Antibody Fv design against a Pirellulaceae zinc-responsive transcriptional regulator

Target, the zinc-responsive transcriptional regulator (possibly a single domain of it): MSVDERQAKPRFIDMLRVGEAADFLGVCKETLRNWDRSGKLVPKRNPVTGYRYYKQEDLERFFKKVVEERGDA

Starting Fv, numbered sequentially along each chain: VH: QVQLQESGPGLVKPSETLSLTCAVSGYSITSGDDWGWIRQPPGKGLEWIGSISYTGKAYYNPSLKSRVTISVDTSKNQFSLKLSSVTAADTAVYYCAGIDRRSQYPFNWGQGTLVTVSS VL: QSVLTQPPSVSAAPGQKVTISCSGSSSIFRLVGVSWYQQLPGTAPKLLIYDNNKRASGIPDRFSGSKSGTSATLGITGLQTGDEADYYCGTITILEPLVFGGGTKLEIK

Structure prediction before any mutation:
Amino acid sequence: MSVDERQAKPRFIDMLRVGEAADFLGVCKETLRNWDRSGKLVPKRNPVTGYRYYKQEDLERFFKKVVEERGDA
Amino acid sequence: QVQLQESGPGLVKPSETLSLTCAVSGYSITSGDDWGWIRQPPGKGLEWIGSISYTGKAYYNPSLKSRVTISVDTSKNQFSLKLSSVTAADTAVYYCAGIDRRSQYPFNWGQGTLVTVSS
Amino acid sequence: QSVLTQPPSVSAAPGQKVTISCSGSSSIFRLVGVSWYQQLPGTAPKLLIYDNNKRASGIPDRFSGSKSGTSATLGITGLQTGDEADYYCGTITILEPLVFGGGTKLEIK
Repeated sequence: MSVDERQAKPRFIDMLRVGEAADFLGVCKETLRNWDRSGKLVPKRNPVTGYRYYKQEDLERFFKKVVEERGDA
Repeated sequence: QVQLQESGPGLVKPSETLSLTCAVSGYSITSGDDWGWIRQPPGKGLEWIGSISYTGKAYYNPSLKSRVTISVDTSKNQFSLKLSSVTAADTAVYYCAGIDRRSQYPFNWGQGTLVTVSS
Repeated sequence: QSVLTQPPSVSAAPGQKVTISCSGSSSIFRLVGVSWYQQLPGTAPKLLIYDNNKRASGIPDRFSGSKSGTSATLGITGLQTGDEADYYCGTITILEPLVFGGGTKLEIK
């Protein structure tokens, strides 16, 4: 592993921006923004830019929760 | 033997409401599975319209959601479809189906009924 | 922009084997079960496969299903003229509990 790789690991590494998260879940970006506003799926925010970042694991967990709630009738 | 049978008018005028009923026999509509409607325009593919549980919780295709209502009548062991403001694009064979609640696959289908939207 | 993509048609001779693909457009496809349906001419669809690889009751073992990554496959061996039909895949998405592919016409020549 190079020195540059160790020094270049930003705090948002391996996270998805809102567009990438939307593509992952198969929704539009506004759906993700609505879920953030409603508290259903809250991203990490870059404190300087305000940009939304999502962990893939959190997206997968959220999907499974939505599917499970359909079956809980 | 689970059997599903669609009924309703085969001809509907544009701008009116399409209304269909599915009678379920050999299986209780309250057995914990979902019940749904799927349509197929002539010569085209399958499109899921919506599903409803025996408790009345419904899910609808987002492209149709503003025009669709699905309801259950447990006393008659039936469920129904209403699709408002129809156009020629709504002409299709309409199938009712039993849908596995857990994995959401249609495990049994009615024979289908053609509904034509024409003046 | 299709959620599920299938080839429009495939063809093979009696006794041969064929595969029909179904590709998911989003990564969520890796996490969901795929179902397959046979629609003989003039009839309602019939469930063949659910949960990727489980055969519905009464479906012979020459029908098989598998899924790897974002692609699912229906396999049919020992093709018979009665297998000539349209075949659909289905799955769930986060917004819809049921979505279908565009269908694949199997021609037996």

All structures and effects described here are computed predictions, assessed at the binding interface, and none has been measured.

Trial 1. L:I94W gives a large loss in predicted affinity against the starting design, the first baseline. (H: and L: mark the binder's heavy and light chains; unprefixed residues belong to the target.) L:Ile94, in CDR-L3, sits among Leu25, Trp35, Phe62, Phe63 and Val66, and its backbone hydrogen-bonds to Arg70. With tryptophan there, the complex cannot be modelled reliably. The likely reason is size: a hydrophobic pocket that fits a compact, branched side chain may have no room for an indole.

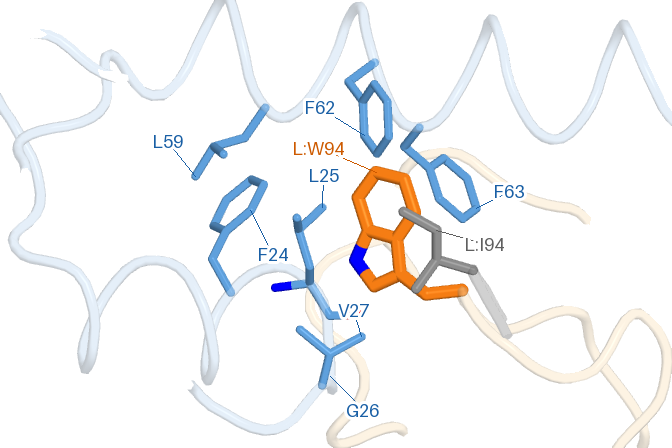
L:I94W, laid onto the baseline pose near Leu25, Phe62 and Phe63, with the old side chain gray, the new one orange and target residues blue. Dashes in these pictures mark polar contacts in a single prediction; the text counts only contacts that most of the models share.

Trial 2. Carrying H:R101E + L:L95I, the binder is predicted to bind far worse than the baseline. H:Arg101, in CDR-H3, lies against Gly71 and hydrogen-bonds to its backbone, while L:Leu95, in CDR-L3, rests on Val27. The variant has no dependable pose. Glutamate cannot donate hydrogen bonds as arginine does and brings negative charge toward Asp72, while isoleucine branches closer to the backbone than leucine. Either change could be responsible.

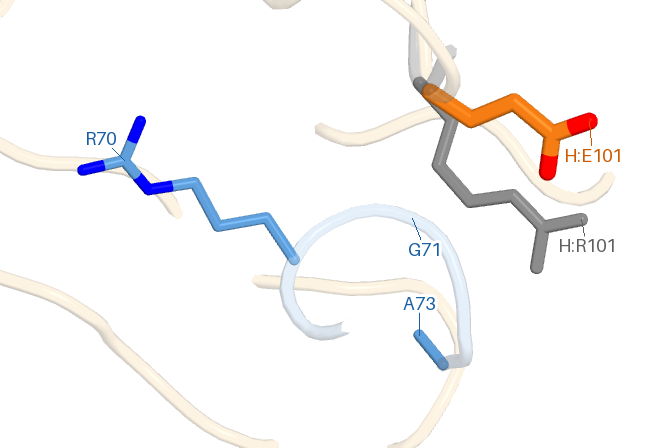
H:R101E, laid onto the baseline pose near Arg70, Gly71 and Ala73.

Trial 3. Scoring H:Y54F + L:I92R suggests essentially unchanged binding. H:Tyr54, in CDR-H2, only grazes Ala73, and phenylalanine makes no lasting contact. At L:92, in CDR-L3, arginine keeps isoleucine's packing on Phe63 and Val67, presumably through its aliphatic stem, but puts a positive charge near Arg70. The backbone hydrogen bonds from L:Thr93 and L:Ile94 to Arg70 also disappear. The contacts do not explain why this costs so little, and the baseline stays.

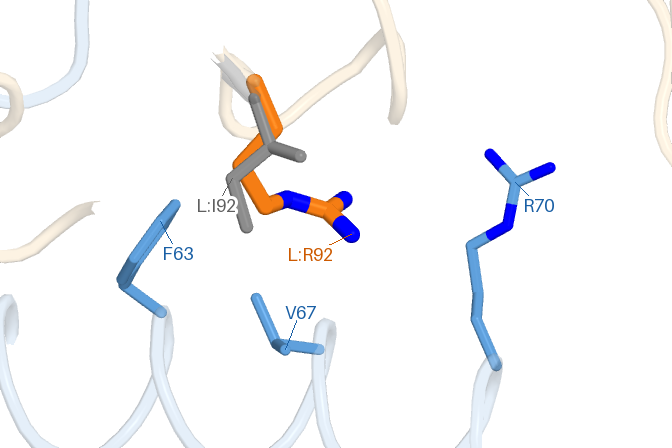
L:I92R with Phe63, Val67 and Arg70.

Trial 4. With L:I92Y, the binder may well bind the target more avidly, according to the prediction. Tyrosine meets the same helix residues as isoleucine, Phe63 and Val67, so the gain comes with no new partner. A broad aromatic ring plausibly covers this hydrophobic surface more fully, without bringing a charge near Arg70. L:I92Y enters the baseline.

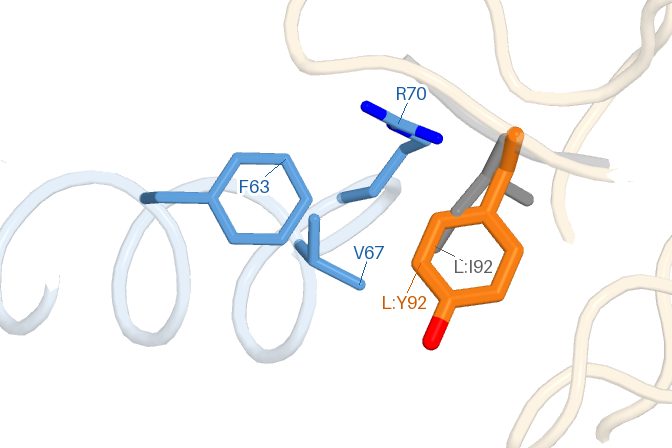
L:I92Y with Phe63, Val67 and Arg70.

Trial 5. H:S53Y brings a loss in predicted affinity. In this baseline H:Ser53, in CDR-H2, sits against Gly71 in the target's C-terminal tail and hydrogen-bonds to its backbone. Tyrosine gives up that bond and lies on Ala73 instead, which seems a poor exchange in this setting.

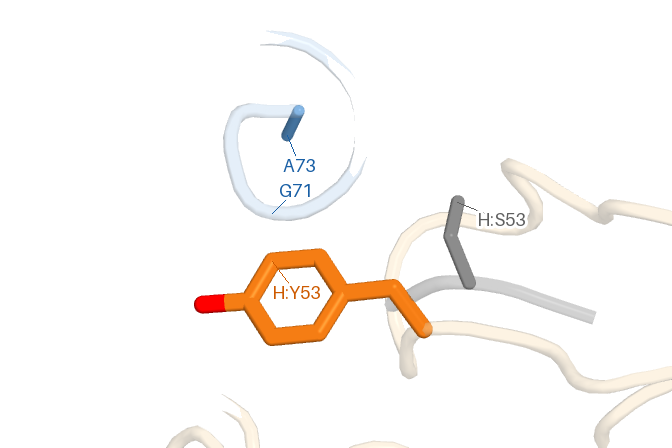
H:S53Y with Gly71 and Ala73.

Trial 6. Carrying H:S53Y + H:T55S, the binder is expected to bind worse than the baseline. H:Tyr53 again trades Gly71 for Ala73. Nearby in CDR-H2, H:Thr55 also hydrogen-bonds to the Gly71 backbone, but the serine replacing it has no stable contact. The loop's weaker hold on Gly71 probably accounts for the loss, which resembles that of H:S53Y alone.

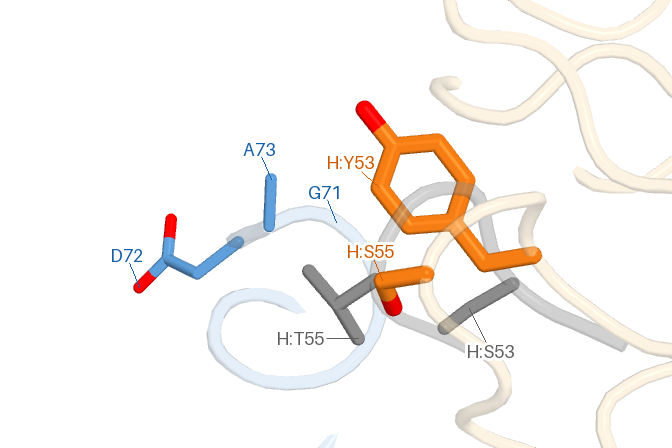
H:S53Y + H:T55S with Gly71, Asp72 and Ala73.

Trial 7. Scoring H:T55S alone suggests about the same binding as the baseline. Serine retains the hydroxyl, keeps the hydrogen bond to the Gly71 backbone and also touches Ala73. Threonine's methyl group thus looks dispensable, and the loss in trial 6 points mainly to H:S53Y. The baseline is unchanged.

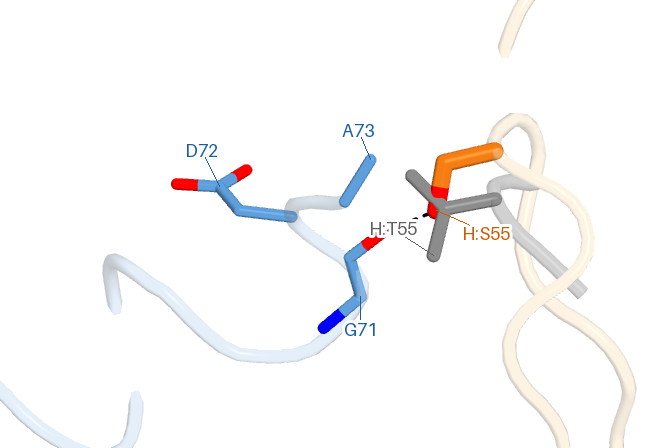
H:T55S with Gly71, Asp72 and Ala73.

Trial 8. With H:R101F + L:T93M, the binder is predicted to hold the target far less avidly. In the baseline, H:Arg101 forms a salt bridge with Asp72, and the backbone of L:Thr93, in CDR-L3, hydrogen-bonds to Arg70. The variant docks differently: H:Phe101 lies against Val18, Leu32, Arg33 and Arg52, and the L:Met93 backbone bonds to Asn46. Losing the salt bridge may help dislodge the tail, but the methionine could be equally to blame.

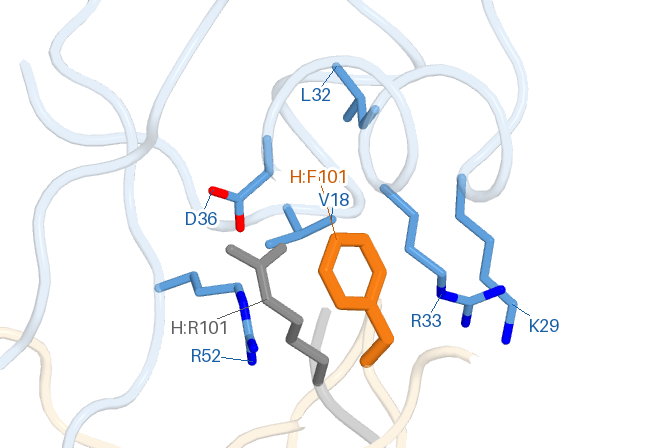
H:R101F near Val18, Leu32, Arg33 and Arg52, with the baseline binder laid onto the variant's pose.

Trial 9. For L:L31I + L:Y92H, predicted affinity falls sharply. L:Leu31, in CDR-L1, leans on Glu60 and Phe63, and L:Tyr92 covers Phe63 and Val67. No reliable pose emerges for the variant. Isoleucine reshapes one contact with Phe63, and the smaller, more polar histidine may weaken another, but their effects cannot be separated.

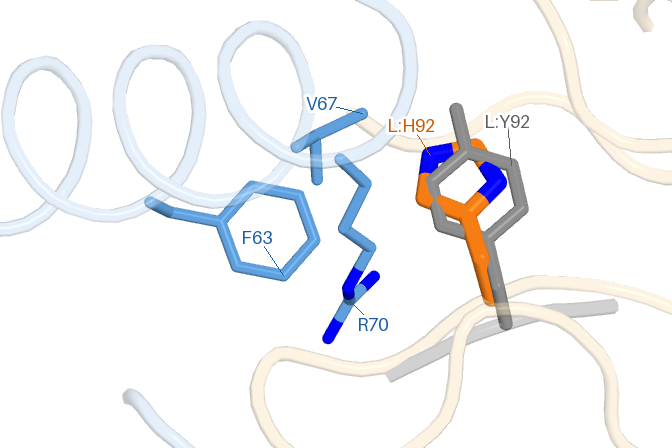
L:Y92H with Phe63, Val67 and Arg70.

Trial 10. Carrying H:S53E, the binder is modelled as binding far worse than the baseline. Serine's packing and hydrogen bond at Gly71 are gone, and glutamate only brushes Arg70, forming no salt bridge. An unpaired carboxylate near a tail that also carries Asp72 is probably costly, which could explain why glutamate fares worse than tyrosine did.

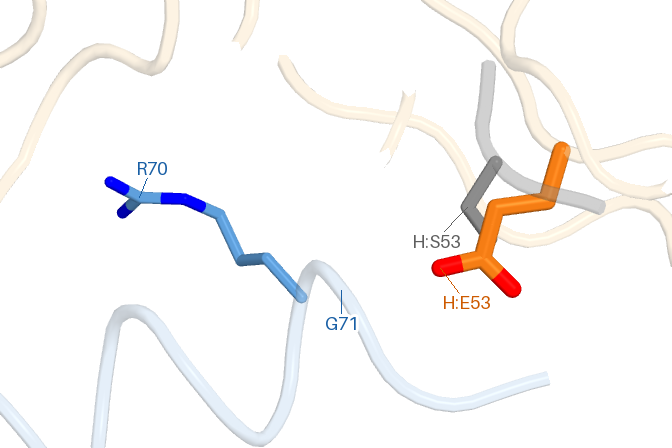
H:S53E with Arg70 and Gly71.

Trial 11. Scoring L:S26R + L:T93M suggests much poorer binding. L:Ser26, in CDR-L1, has only glancing contact with Asp23 and Phe24, and L:Thr93 bonds to Arg70 through its backbone. An arginine might in principle pair with Asp23, but the variant cannot be placed on the target with confidence. L:T93M is shared with trial 8, which makes it suspect, perhaps through an effect on loop shape, though neither trial isolates it.

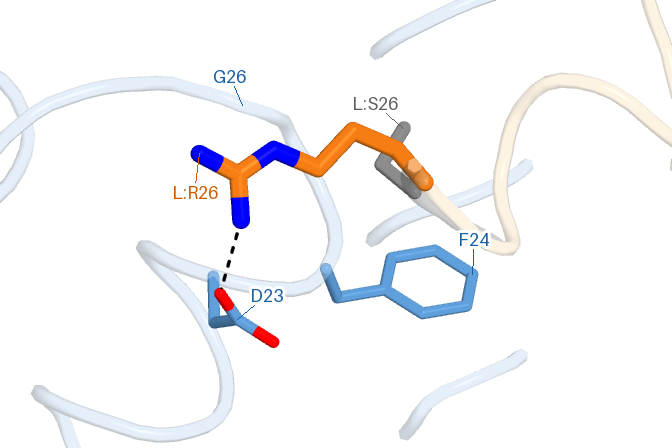
L:S26R with Asp23, Phe24 and Gly26.

Trial 12. With H:D34S + H:T55S, the binder is expected to grip the target more avidly. H:Asp34, in CDR-H1, has no consistent target contact, and its replacement just reaches Arg70. H:Ser55 loses the bond to Gly71 that threonine made, while H:Gln104 now packs against Arg70. Since H:T55S alone was neutral on this baseline, the gain probably depends on H:D34S, alone or in combination. Removing the carboxylate may let neighbouring residues settle around Arg70. Both changes are carried forward.

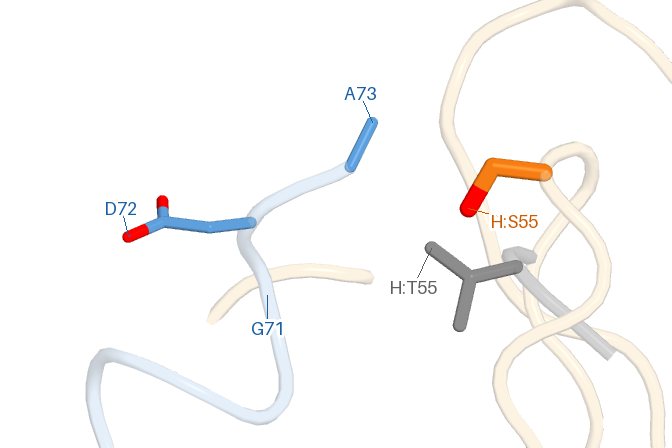
H:T55S with Gly71, Asp72 and Ala73.

Trial 13. H:S53Y + H:D100R yields a gain in predicted affinity. In the current baseline H:Ser53 no longer holds Gly71, and tyrosine now lies against Arg70 and Gly71. H:Ser55 and H:Tyr59 gain hydrogen bonds to the Gly71 backbone and H:Lys57 packs there, while H:Arg101 lets go of Gly71. H:100, in CDR-H3, has no steady contact as either aspartate or arginine, so any effect would be indirect. Unlike in trials 5 and 6, tyrosine displaces no hydrogen bond from serine, which may be why it now fits. Neither change can be credited alone, and both join the baseline.

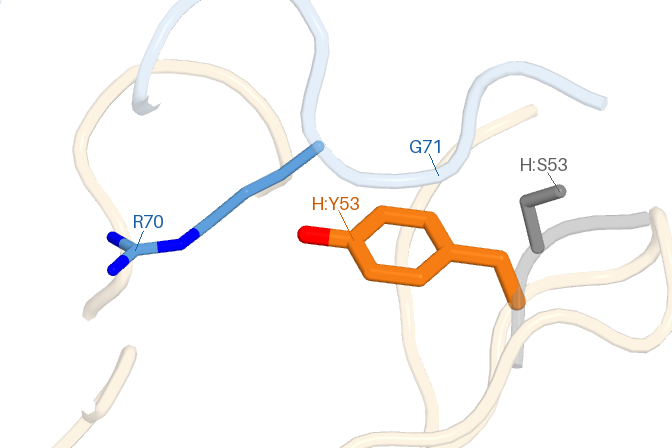
H:S53Y with Arg70 and Gly71.

Trial 14. Carrying H:F107D + L:G33D, the binder is predicted to bind much like the baseline. Neither H:107, in CDR-H3, nor L:33, in CDR-L1, touches the target consistently before or after. The new carboxylates are probably too far from the interface to matter, and neither is kept.

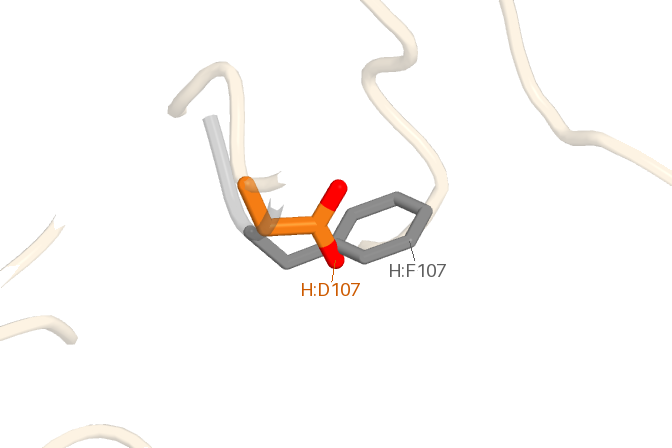
H:F107D, with no target residue close enough to be drawn.

Trial 15. Scoring L:L95Y suggests poorer binding. Tyrosine keeps leucine's contact with Val27 and adds a hydrogen bond to Thr31, so the contacts alone do not explain the loss. The rigid ring may fit less well beside the pocket holding L:Ile94, or the new bond may not repay the cost of taking polar groups out of water.

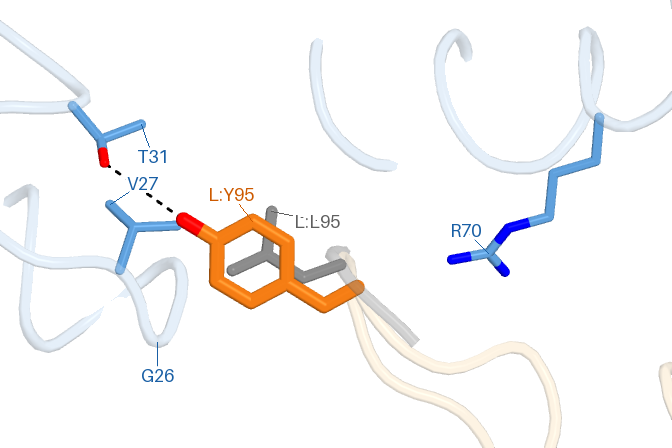
L:L95Y with Gly26, Val27, Thr31 and Arg70.

Trial 16. With L:I28G, the binder may well bind just as before, going by the prediction. L:Ile28, in CDR-L1, packs against Phe24 and Phe63, whereas glycine makes only a backbone-to-backbone hydrogen bond with Phe24. Elsewhere, L:Leu95 gains contact with Trp35 and L:Tyr92 loses Phe63. These shifts appear to balance out, and the baseline keeps isoleucine.

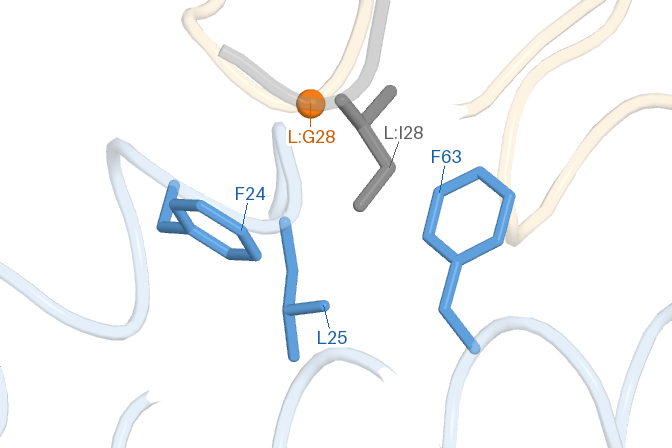
L:I28G with Phe24, Leu25 and Phe63.

The best design is the baseline from trial 13, which carries H:D34S + H:S53Y + H:T55S + H:D100R + L:I92Y. It is predicted to bind far better than the starting Fv, with a confidently modelled interface.

Final Fv: VH: QVQLQESGPGLVKPSETLSLTCAVSGYSITSGDSWGWIRQPPGKGLEWIGSIYYSGKAYYNPSLKSRVTISVDTSKNQFSLKLSSVTAADTAVYYCAGIRRRSQYPFNWGQGTLVTVSS VL: QSVLTQPPSVSAAPGQKVTISCSGSSSIFRLVGVSWYQQLPGTAPKLLIYDNNKRASGIPDRFSGSKSGTSATLGITGLQTGDEADYYCGTYTILEPLVFGGGTKLEIK

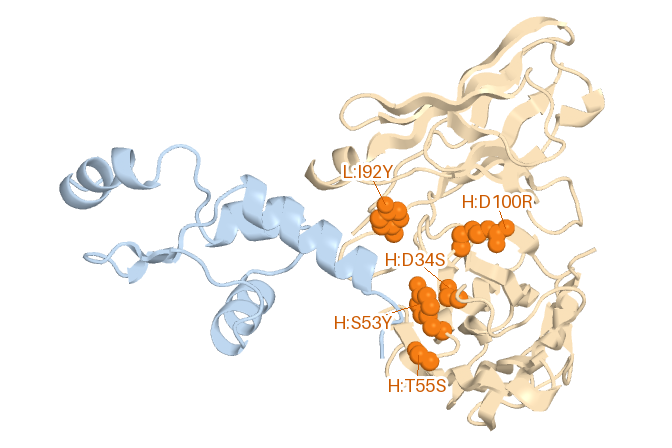
The whole final complex, with the target pale blue, the binder pale orange and side chains that differ from the start as orange spheres.

The predictions favor a binder that covers the target's hydrophobic helical face with its light chain. L:94 suits a compact aliphatic side chain in the pocket between Leu25, Trp35, Phe62, Phe63 and Val66. L:92 does best with tyrosine over Phe63 and Val67, and L:95 with leucine on Val27. L:Leu31 and L:Val32 add nonpolar cover on Phe63, L:Arg30 pairs with Glu60, and the side chain at L:28 appears expendable.

At the target's tail, the predictions favor hydrogen-bonding groups and close packing. CDR-L3 holds Arg70 through the backbones of L:Thr93 and L:Ile94 and packing by L:Pro97. The hydroxyl-bearing H:Ser55 and H:Tyr59 bond to the Gly71 backbone, H:Arg101 pairs with Asp72, and H:Arg102 reaches the Glu68 backbone. Serine is preferred to aspartate at H:34, and tyrosine at H:53 is favored only alongside the other heavy-chain changes.

The predictions argue against large aromatics at L:94 or L:95 and glutamate at H:53. Replacing H:Arg101, L:Thr93 or L:Leu31 also looks risky, although each was changed only together with another residue.